# Fitting a nanobody to the loops of a DUF1120 protein

Loops pose an awkward chemical problem for a binder. They mix greasy side chains with charged ones and leave backbone groups exposed to water, so a partner must cover the nonpolar patches while replacing any hydrogen bonds it displaces. The site considered here, on a DUF1120 domain-containing protein from Erwiniaceae, was made mostly of loops, and the binder was a nanobody (VHH) of 118 residues. All structures and binding outcomes were computed rather than measured.

Target sequence: MELKRMLSAITLLTGMMLSTVVPASTQATLQIRGTIQPASCDIRFDGGGILDWQQISAASLSSSKSTPLTTKNIKLNISCDTPTLFAVRARDIAQKAGEAKIDGKAAETSFSLGATEAGKNIGAYRIHTPADRSMVDGHPMQKITVSADEGKSWAEAKGSVLWKYQGEELVSFTSDMLRVPIPAKNVVFDMNVTPWIVALDALGTSDEVTIAGSATFDIVYL

Starting nanobody: QVQLQESGGGLVQAGGSLRLSCAASGYPLSLLNVGWYRQAPGKEREFVAAINGYGGTAYADSVKGRFTISRDNAKNTVYLQMNSLKPEDTAVYYCAADRGRIGSEDYWGQGTQVTVSS

Computed backbone of the complex, before any changes:
Amino acid sequence: MELKRMLSAITLLTGMMLSTVVPASTQATLQIRGTIQPASCDIRFDGGGILDWQQISAASLSSSKSTPLTTKNIKLNISCDTPTLFAVRARDIAQKAGEAKIDGKAAETSFSLGATEAGKNIGAYRIHTPADRSMVDGHPMQKITVSADEGKSWAEAKGSVLWKYQGEELVSFTSDMLRVPIPAKNVVFDMNVTPWIVALDALGTSDEVTIAGSATFDIVYL
Amino acid sequence: QVQLQESGGGLVQAGGSLRLSCAASGYPLSLLNVGWYRQAPGKEREFVAAINGYGGTAYADSVKGRFTISRDNAKNTVYLQMNSLKPEDTAVYYCAADRGRIGSEDYWGQGTQVTVSS
Repeated sequence: MELKRMLSAITLLTGMMLSTVVPASTQATLQIRGTIQPASCDIRFDGGGILDWQQISAASLSSSKSTPLTTKNIKLNISCDTPTLFAVRARDIAQKAGEAKIDGKAAETSFSLGATEAGKNIGAYRIHTPADRSMVDGHPMQKITVSADEGKSWAEAKGSVLWKYQGEELVSFTSDMLRVPIPAKNVVFDMNVTPWIVALDALGTSDEVTIAGSATFDIVYL
Repeated sequence: QVQLQESGGGLVQAGGSLRLSCAASGYPLSLLNVGWYRQAPGKEREFVAAINGYGGTAYADSVKGRFTISRDNAKNTVYLQMNSLKPEDTAVYYCAADRGRIGSEDYWGQGTQVTVSS
């Protein structure tokens, strides 16, 4: 309560009133507060990370060429506590019969579908991420960029990427103008997965064959 | 508020070197992504090099191995060291920056002329 205002009103009507002077502060204190904490991000797939082509009829497969299966979609979600500069790398962990092939050709983008009990490669799958179907902090991802040298330098930014399976390539995202990665809190990589089953002649069996591809996707803090 | 000022342009003979500077003001360099574009007469503006606030770099294929981008956060300045210069490097060089977010505003300098004589 400001005694000064009450005394001003009384002075207009009556005699002497005691006034108290509230000292004005001649000093103000600024406090700088905050906490430094490490970056923390969570990475996970929708649907528990499972894509299942169920039963594939041998009659639908070529005897002489690789046969593509229906493309299926899955989303990889990254959620960080604070805006964080990161990339992602993929590693194939299903490499029991050597390099996976499509029509007899290996590629760095061909993830393994596993091997038969006799050790024959069953096939490959490819993972494609379009930037315009991917999200960064509530906006369509504008461009994707990659590094082959642990994030020291970044390639020309592109509208899409085919993921590589050896864990050497970092995948990140950038603005339209500059090719270097930008920080983000919430990122969604859209992923189109297309398996290719080797020619039936190359499998060398009529027994039931189980496809079992597996890959890991790891955050790399930059 | 972010202002970019280029310097260090000029005339140089083919095979020579030149160092461009981009001084930023009004915002800490450590929070900016900064890059260089160039535009030759009658051509479209093209990307040259960029560096993010954490030191990651990118280069156009045409300059990779010859140009080096770096930064000095204490001086709030980004550098472009240009070695083994060729007549086709002749252009106005523009410093460009953004705040490292999708949808953030772009900032541009006024440009500095680089002329490489044969």

Residues are numbered sequentially along each chain, not by an antibody scheme. Mutations always refer to the nanobody, whose variable loops are CDR1, CDR2 and CDR3.

At the start, framework residues Tyr37 and Trp108 lay against the target's Met177. CDR2 met the target's Leu85, Lys152, Trp154 and the stretch from Leu178 to Pro181, while CDR3 reached from its Ser175 to its His139 and Ile182. Each candidate was made from the baseline, the best design so far, and replaced it only by improving on it.

## Asn33Thr/Val34Met/Ala58Ser

This candidate was less likely to bind, by the model, than the starting design. In CDR1, Asn33 and Val34 had only brushed the target around Leu178, while Ala58 in CDR2 had rested on the target's Trp154 and Arg179. No reliable complex emerged after mutation, so the contacts could not explain the loss.

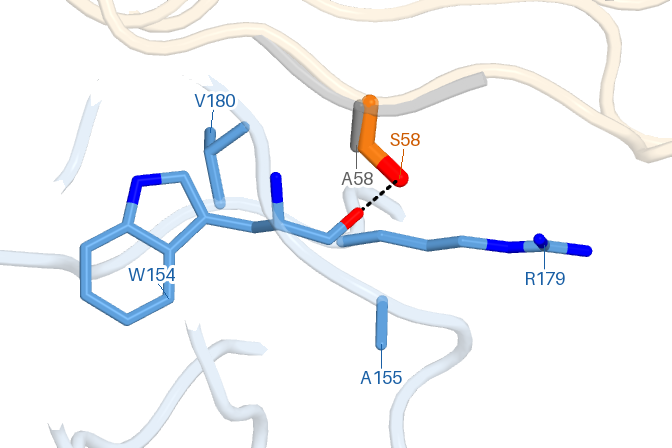
Ala58Ser near target Trp154 and Arg179, with the old side chain gray, the new one orange and target residues blue. Dashes in these pictures mark polar contacts in a single prediction; only those that persist from model to model count as bonds in the text.

## Tyr54Val/Asp98Glu/Arg101Gly

Predicted affinity increased greatly, and this candidate became the baseline. In CDR2, the compact Val54 kept the contact that tyrosine had made with the target's Leu85. In CDR3, Glu98 preserved the hydrogen bond to the target's Ser175, but its longer side chain packed on Leu178 in place of Met177. Gly101, like the arginine before it, only grazed the target near Ile182. Better reach at 98 or less bulk at 54 and 101 may have helped, but their contributions could not be separated.

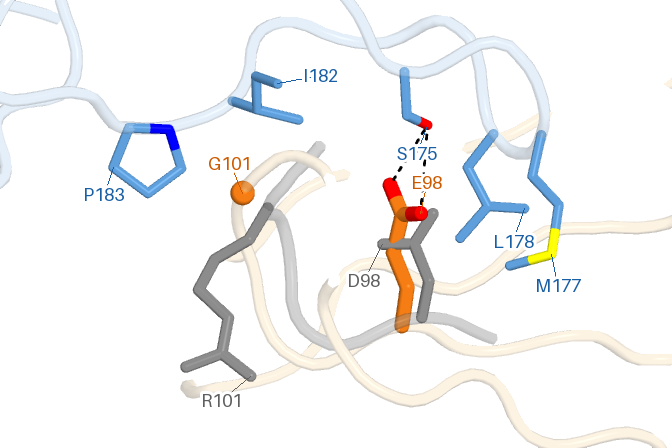
Asp98Glu and Arg101Gly with target Ser175, Met177, Leu178 and Ile182.

## Gly56Ala/Ile102Val

These mutations decreased predicted affinity. Ala56 in CDR2 skimmed the target's Gly151, Lys152, Trp154 and Val180, just as glycine had. Ile102 in CDR3 had filled a patch formed by the target's Val136, His139, Gln142 and Ile182, whereas valine, a carbon shorter, reached only Val136 and His139. The lost packing was a plausible cause, though alanine may also have contributed.

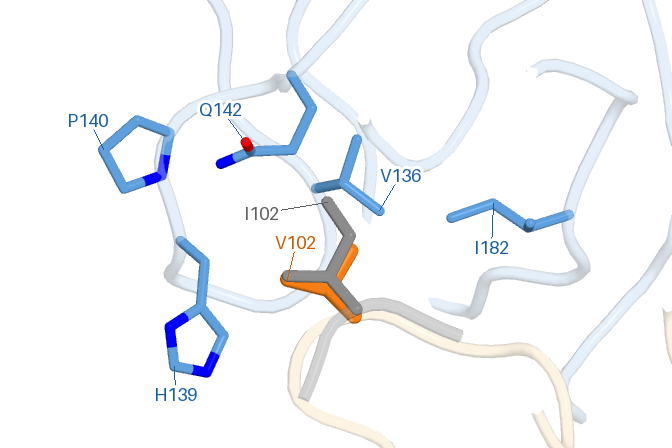
Ile102Val with target Val136, His139, Gln142 and Ile182.

## Asn33Ile/Thr57Ser/Gly101Gln

Predicted affinity was essentially unchanged, and the baseline stood. Ile33 traded asparagine's contact with the target's Val180 for Leu178 and Ile182, and Gln101 found no lasting partner. Ser57 in CDR2 kept threonine's hydrogen bonds to the target's Lys152 and Trp154 backbone. Pairing between main chains needs no side-chain methyl group, which probably explained that tolerance.

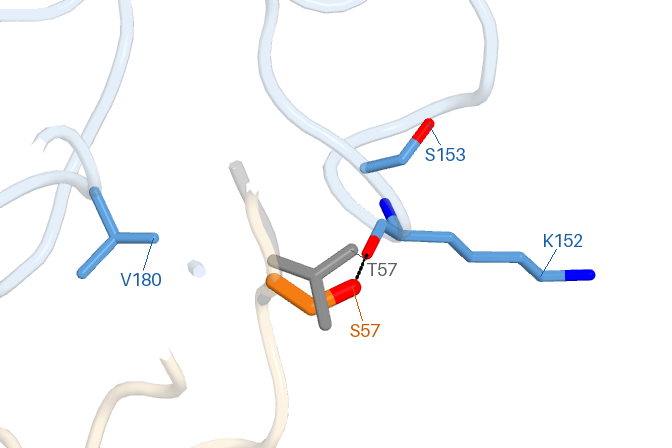
Thr57Ser beside target Lys152, Ser153 and Val180.

## Gly56Ala/Glu98Ser

By the model, this pair was far less likely to bind, and it had no dependable pose. Alanine again added a methyl group near the target's Lys152 and Trp154. Serine was probably too short to replace both Glu98's hydrogen bond to the target's Ser175 and its packing on Leu178.

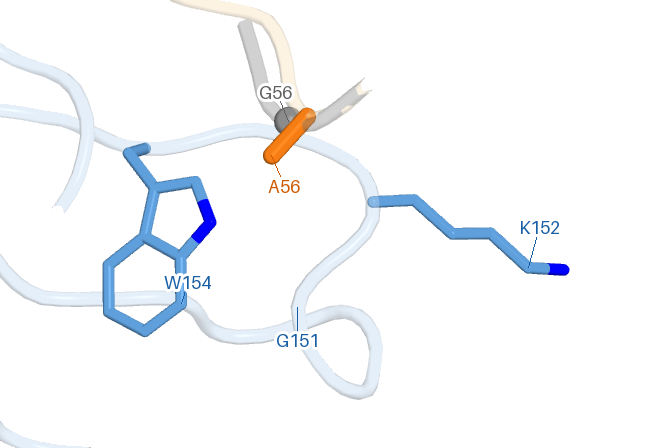
Gly56Ala near target Gly151, Lys152 and Trp154.

## Tyr59Met/Ala97Phe

A large decrease in predicted affinity followed. Tyr59 in CDR2 had lightly touched the target's Trp154 and Glu156, and Ala97 in CDR3 its Met177 and Leu178. The replacements merely brushed Trp154 and Met177, respectively. Such small contact changes did not explain the result, although a bulky ring at the base of CDR3 might have disturbed the nanobody itself.

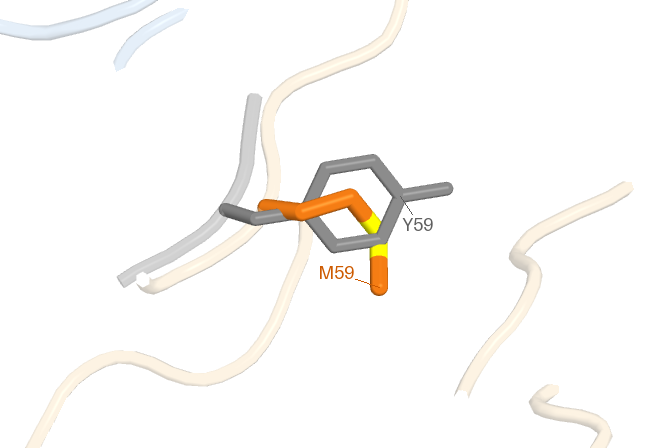
Tyr59Met, with no target residue close enough to be drawn.

## Gly56Ile/Ile102Val

This candidate was much less likely to bind, by the model. Val102 again fell short of the target's Gln142 and Ile182. Ile56 packed on the target's Trp154, which glycine had only skimmed, but Thr57 lost its main-chain pairing with the target's Lys152, and Ala50 lost contact with its Val180.

Gly56Ala/Ile102Val differed only at position 56 and had suffered less. The larger side chain therefore appeared to push CDR2 out of place, costing more than its new contact returned.

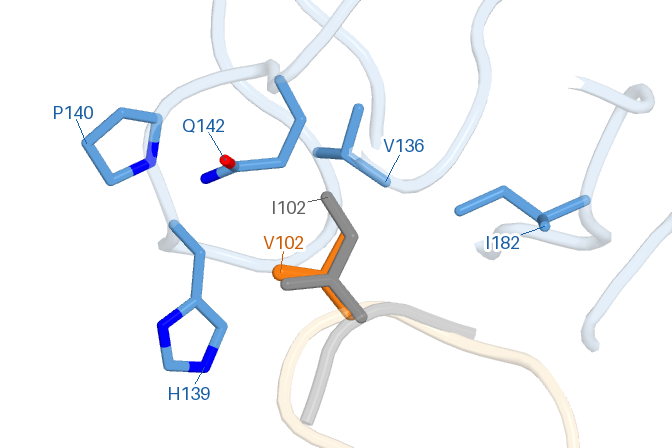
Ile102Val with target Val136, His139, Gln142 and Ile182.

## Val34Met/Asp106Gly

Predicted affinity increased, and both mutations were carried forward. Met34, like valine, hardly touched the target's Leu178. Asp106 in CDR3 had packed on the target's Met177, which Gly106 only grazed. The contacts thus offered no direct explanation. Removing a carboxylate from beside a nonpolar side chain may have lowered the cost of shedding water, or methionine may have improved the nanobody's internal packing.

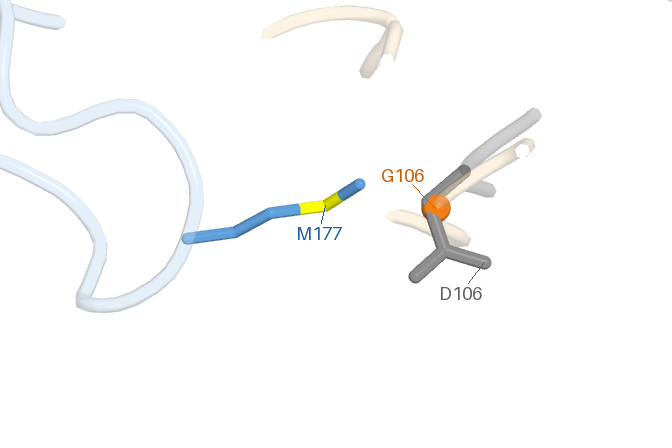
Asp106Gly beside target Met177.

## Ala58Ser/Gly103Asn

The model found this candidate about as likely to bind as the baseline, which was retained. Ser58 replaced alanine's faint contacts with hydrogen bonds to the backbone of the target's Trp154 and Arg179. Position 103 in CDR3 had no steady partner before or after. A hydroxyl must give up water to bond across an interface, so the exchange may have been roughly even.

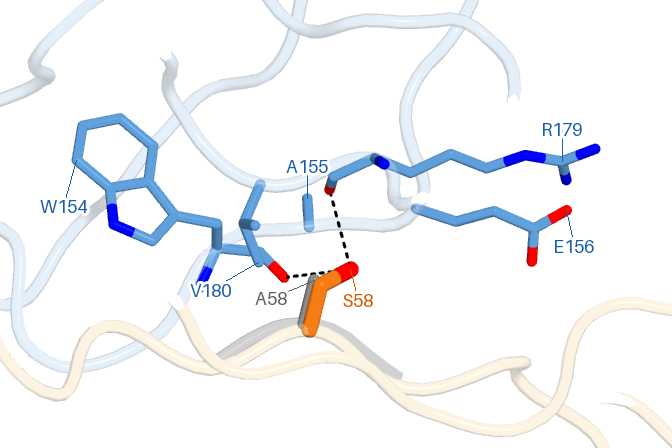
Ala58Ser with target Trp154, Glu156, Arg179 and Val180.

## Gly56Ile/Thr57Ile/Glu98Arg

Predicted affinity decreased sharply, and no credible pose remained. The isoleucines added branched bulk where CDR2 had paired with the backbone of the target's Lys152 and Trp154. Arginine put a long, positive hydrogen-bond donor where glutamate had engaged the target's Ser175. Any of these changes could have been disruptive.

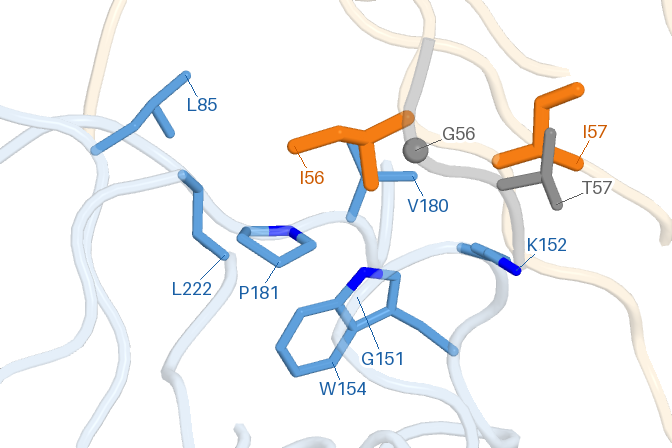
Gly56Ile and Thr57Ile near target Gly151, Lys152, Trp154 and Val180.

## Glu98Ile/Gly101Val

These mutations made binding far less likely, by the model. Ile98 packed on the target's Met177 and Leu178 but could not hydrogen-bond to Ser175. Val101 met the target's Pro83, where glycine had grazed Ile182 and Pro183. Elsewhere, Ile102 lost the target's Gln142 and framework Asp61 lost its hold on the target's Glu156. Extra nonpolar contact apparently did not compensate for the missing polar anchor and these wider shifts.

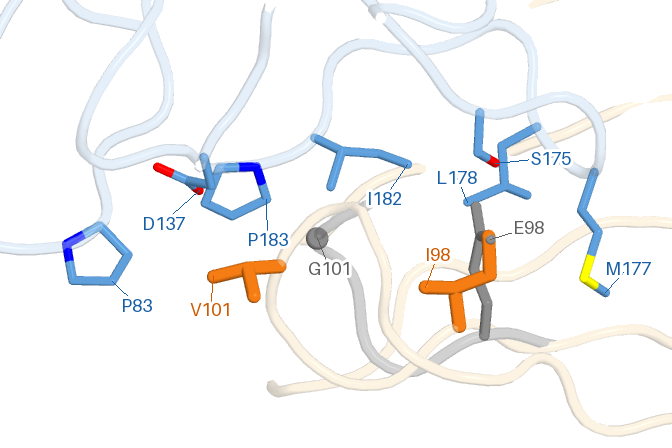
Glu98Ile and Gly101Val with target Pro83, Ser175, Met177 and Leu178.

## Asn33Asp/Val54Ile/Gly101Glu

The candidate showed decreased predicted affinity. Asp33 packed on the target's Val180, whereas asparagine had only brushed nearby residues. Ile54 kept the target's Leu85 and added Leu222, while Glu101 made no persistent contact. Placing a charge among nonpolar side chains at 33 may have outweighed the added packing, but that mutation was not tested alone.

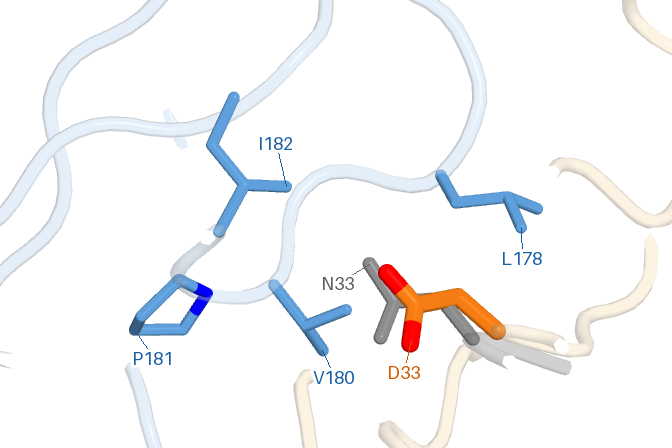
Asn33Asp among target Leu178, Val180, Pro181 and Ile182.

## Gly55Asp/Gly56Pro/Tyr107Asp

Binding became much less likely, by the model, which could not place the nanobody with confidence. The CDR2 glycines had lain close to the target's Lys152, and Tyr107 in CDR3 had grazed its Met177. Glycine permits backbone angles that proline forbids, so the CDR2 turn may have been distorted, although the new charges could also have mattered.

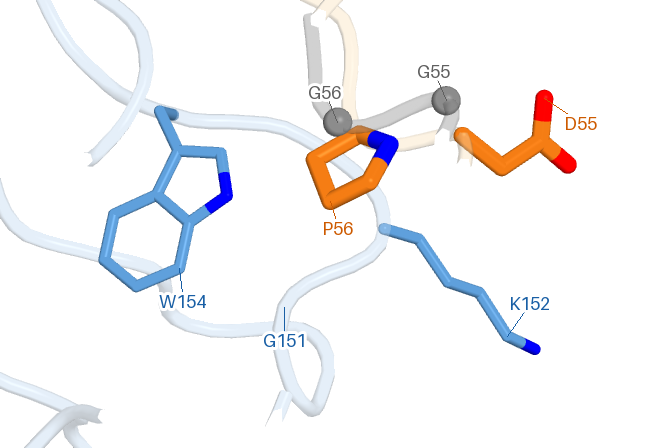
Gly55Asp and Gly56Pro near target Gly151, Lys152 and Trp154.

## Ala58Ser/Ile102Pro/Ser104Ala

Predicted affinity decreased. Ser58 again bonded to the backbone of the target's Trp154 and Arg179, and position 104 in CDR3 remained without a steady partner. Pro102 kept only the target's His139, giving up Val136, Gln142 and Ile182. Since Ser58 had been tolerated on this baseline, the poorly filled patch was the likeliest cause.

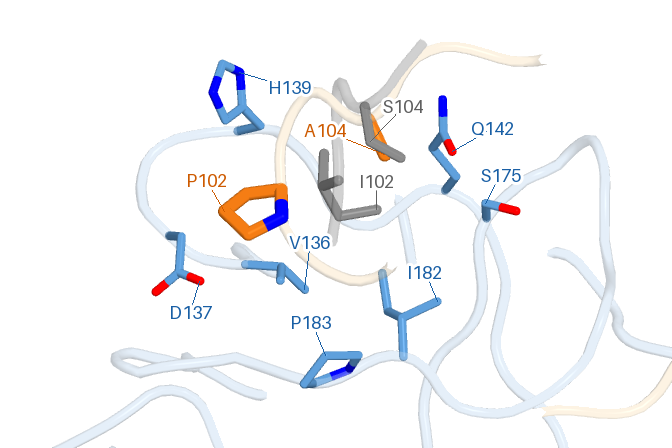
Ile102Pro and Ser104Ala with target Val136, His139, Gln142 and Ile182.

## Asn33Thr/Ala58Ser

Predicted affinity held roughly level, so neither mutation was adopted here. Thr33 packed on the target's Leu178, which asparagine had only brushed, and Ser58 repeated its hydrogen bonds to the target backbone. Val54 gained the target's Leu222, but Phe47 lost its Leu178 and Asp61 lost its Glu156. Gains and losses seemed to cancel.

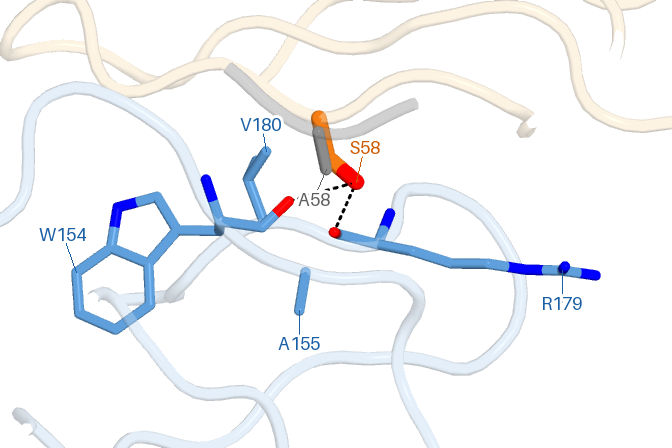
Ala58Ser with target Trp154, Ala155, Arg179 and Val180.

## Asn33Leu/Glu98Asp

The decrease in predicted affinity was large, and no convincing complex formed. Leucine brought nonpolar bulk near the target's Leu178, while aspartate shortened the side chain that had spanned the target's Ser175 and Leu178. Asp98 had reached Ser175 in the starting design, so shortening alone was an incomplete explanation. Leu33 or the altered surroundings may have contributed.

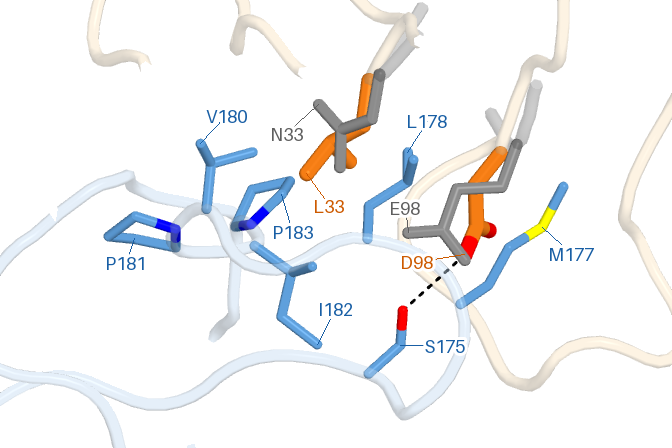
Asn33Leu and Glu98Asp with target Ser175, Met177, Leu178 and Ile182.

## Asn33Thr/Gly53Ile/Gly103Asn

This candidate was more likely to bind, by the model, and became the baseline. Thr33 again settled on the target's Leu178. Neither glycine had held a steady contact, but Ile53 in CDR2 now packed on the target's Leu85, and Asn103 both packed on and hydrogen-bonded to its His139. Val54 also gained the target's Leu222.

Thr33 and Asn103 had each brought no net gain alongside Ser58. That pointed toward the nonpolar pairing made by Ile53, although the mutations may have worked together.

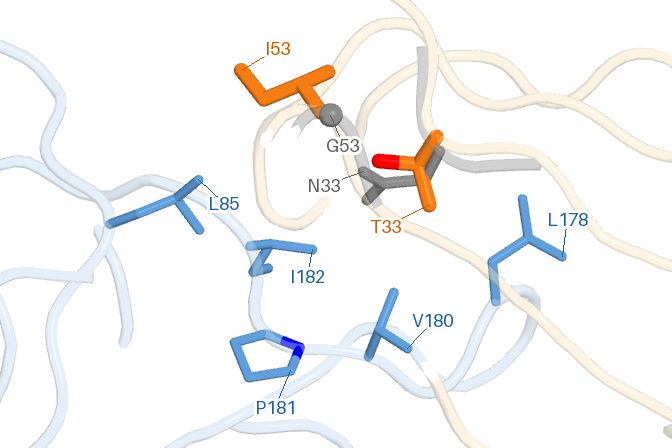
Asn33Thr and Gly53Ile with target Leu85, Leu178 and Val180.

## Asn52Lys/Gly56Ala/Asn103Arg

Predicted affinity decreased steeply, leaving no trustworthy pose. Asn52 in CDR2 had packed on the target's Val180 and hydrogen-bonded to its Pro181 backbone, while Asn103 had engaged its His139. Long, positive side chains probably suited these short-range contacts poorly, and alanine again replaced Gly56. No single cause could be assigned.

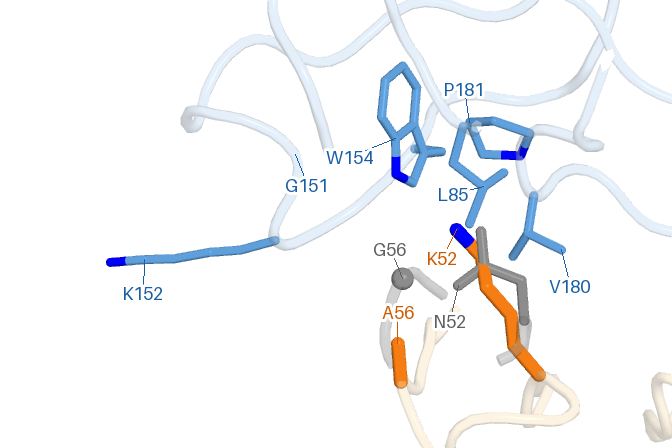
Asn52Lys and Gly56Ala near target Lys152, Trp154, Val180 and Pro181.

## What the target asked of a binder

The best design carried Asn33Thr/Val34Met/Gly53Ile/Tyr54Val/Asp98Glu/Arg101Gly/Gly103Asn/Asp106Gly. Its interface was modelled with confidence, and its predicted affinity was far above that of the start.

Final nanobody: QVQLQESGGGLVQAGGSLRLSCAASGYPLSLLTMGWYRQAPGKEREFVAAINIVGGTAYADSVKGRFTISRDNAKNTVYLQMNSLKPEDTAVYYCAAERGGINSEGYWGQGTQVTVSS

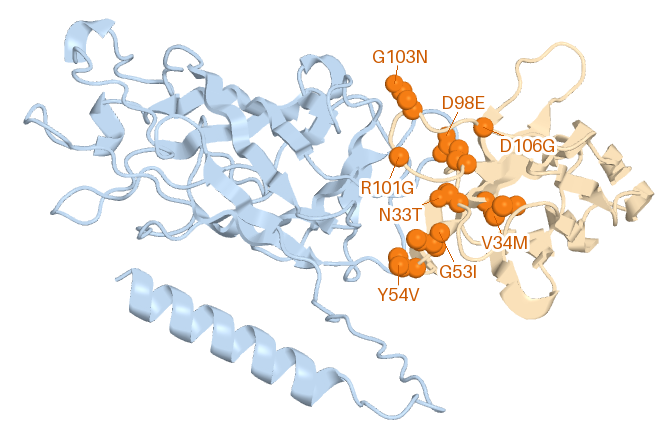
The final complex, with the target pale blue, the nanobody pale orange and side chains that differ from the start as orange spheres.

The predictions favored nonpolar cover for the target's Met177, Leu178 and Val180, supplied by Tyr37, Trp108, Ala50 and Thr33, with Phe47 against the target's Arg179. They also favored branched aliphatic side chains at 53 and 54 against the target's Leu85, and a full-length isoleucine at 102 in the patch around its Val136 and Ile182.

The favored polar groups had definite partners: Glu98 with the target's Ser175, Asn103 with its His139, and Asn52 and Tyr37 with its backbone. Position 57 accepted threonine or serine while pairing with the target's main chain at Lys152 and Trp154.

The predictions argued against replacing Gly56 or Glu98, shortening Ile102, or placing a charge at 33, although each of these changes came with others. Added contacts often brought no predicted gain, especially when an existing hydrogen bond was lost along the way.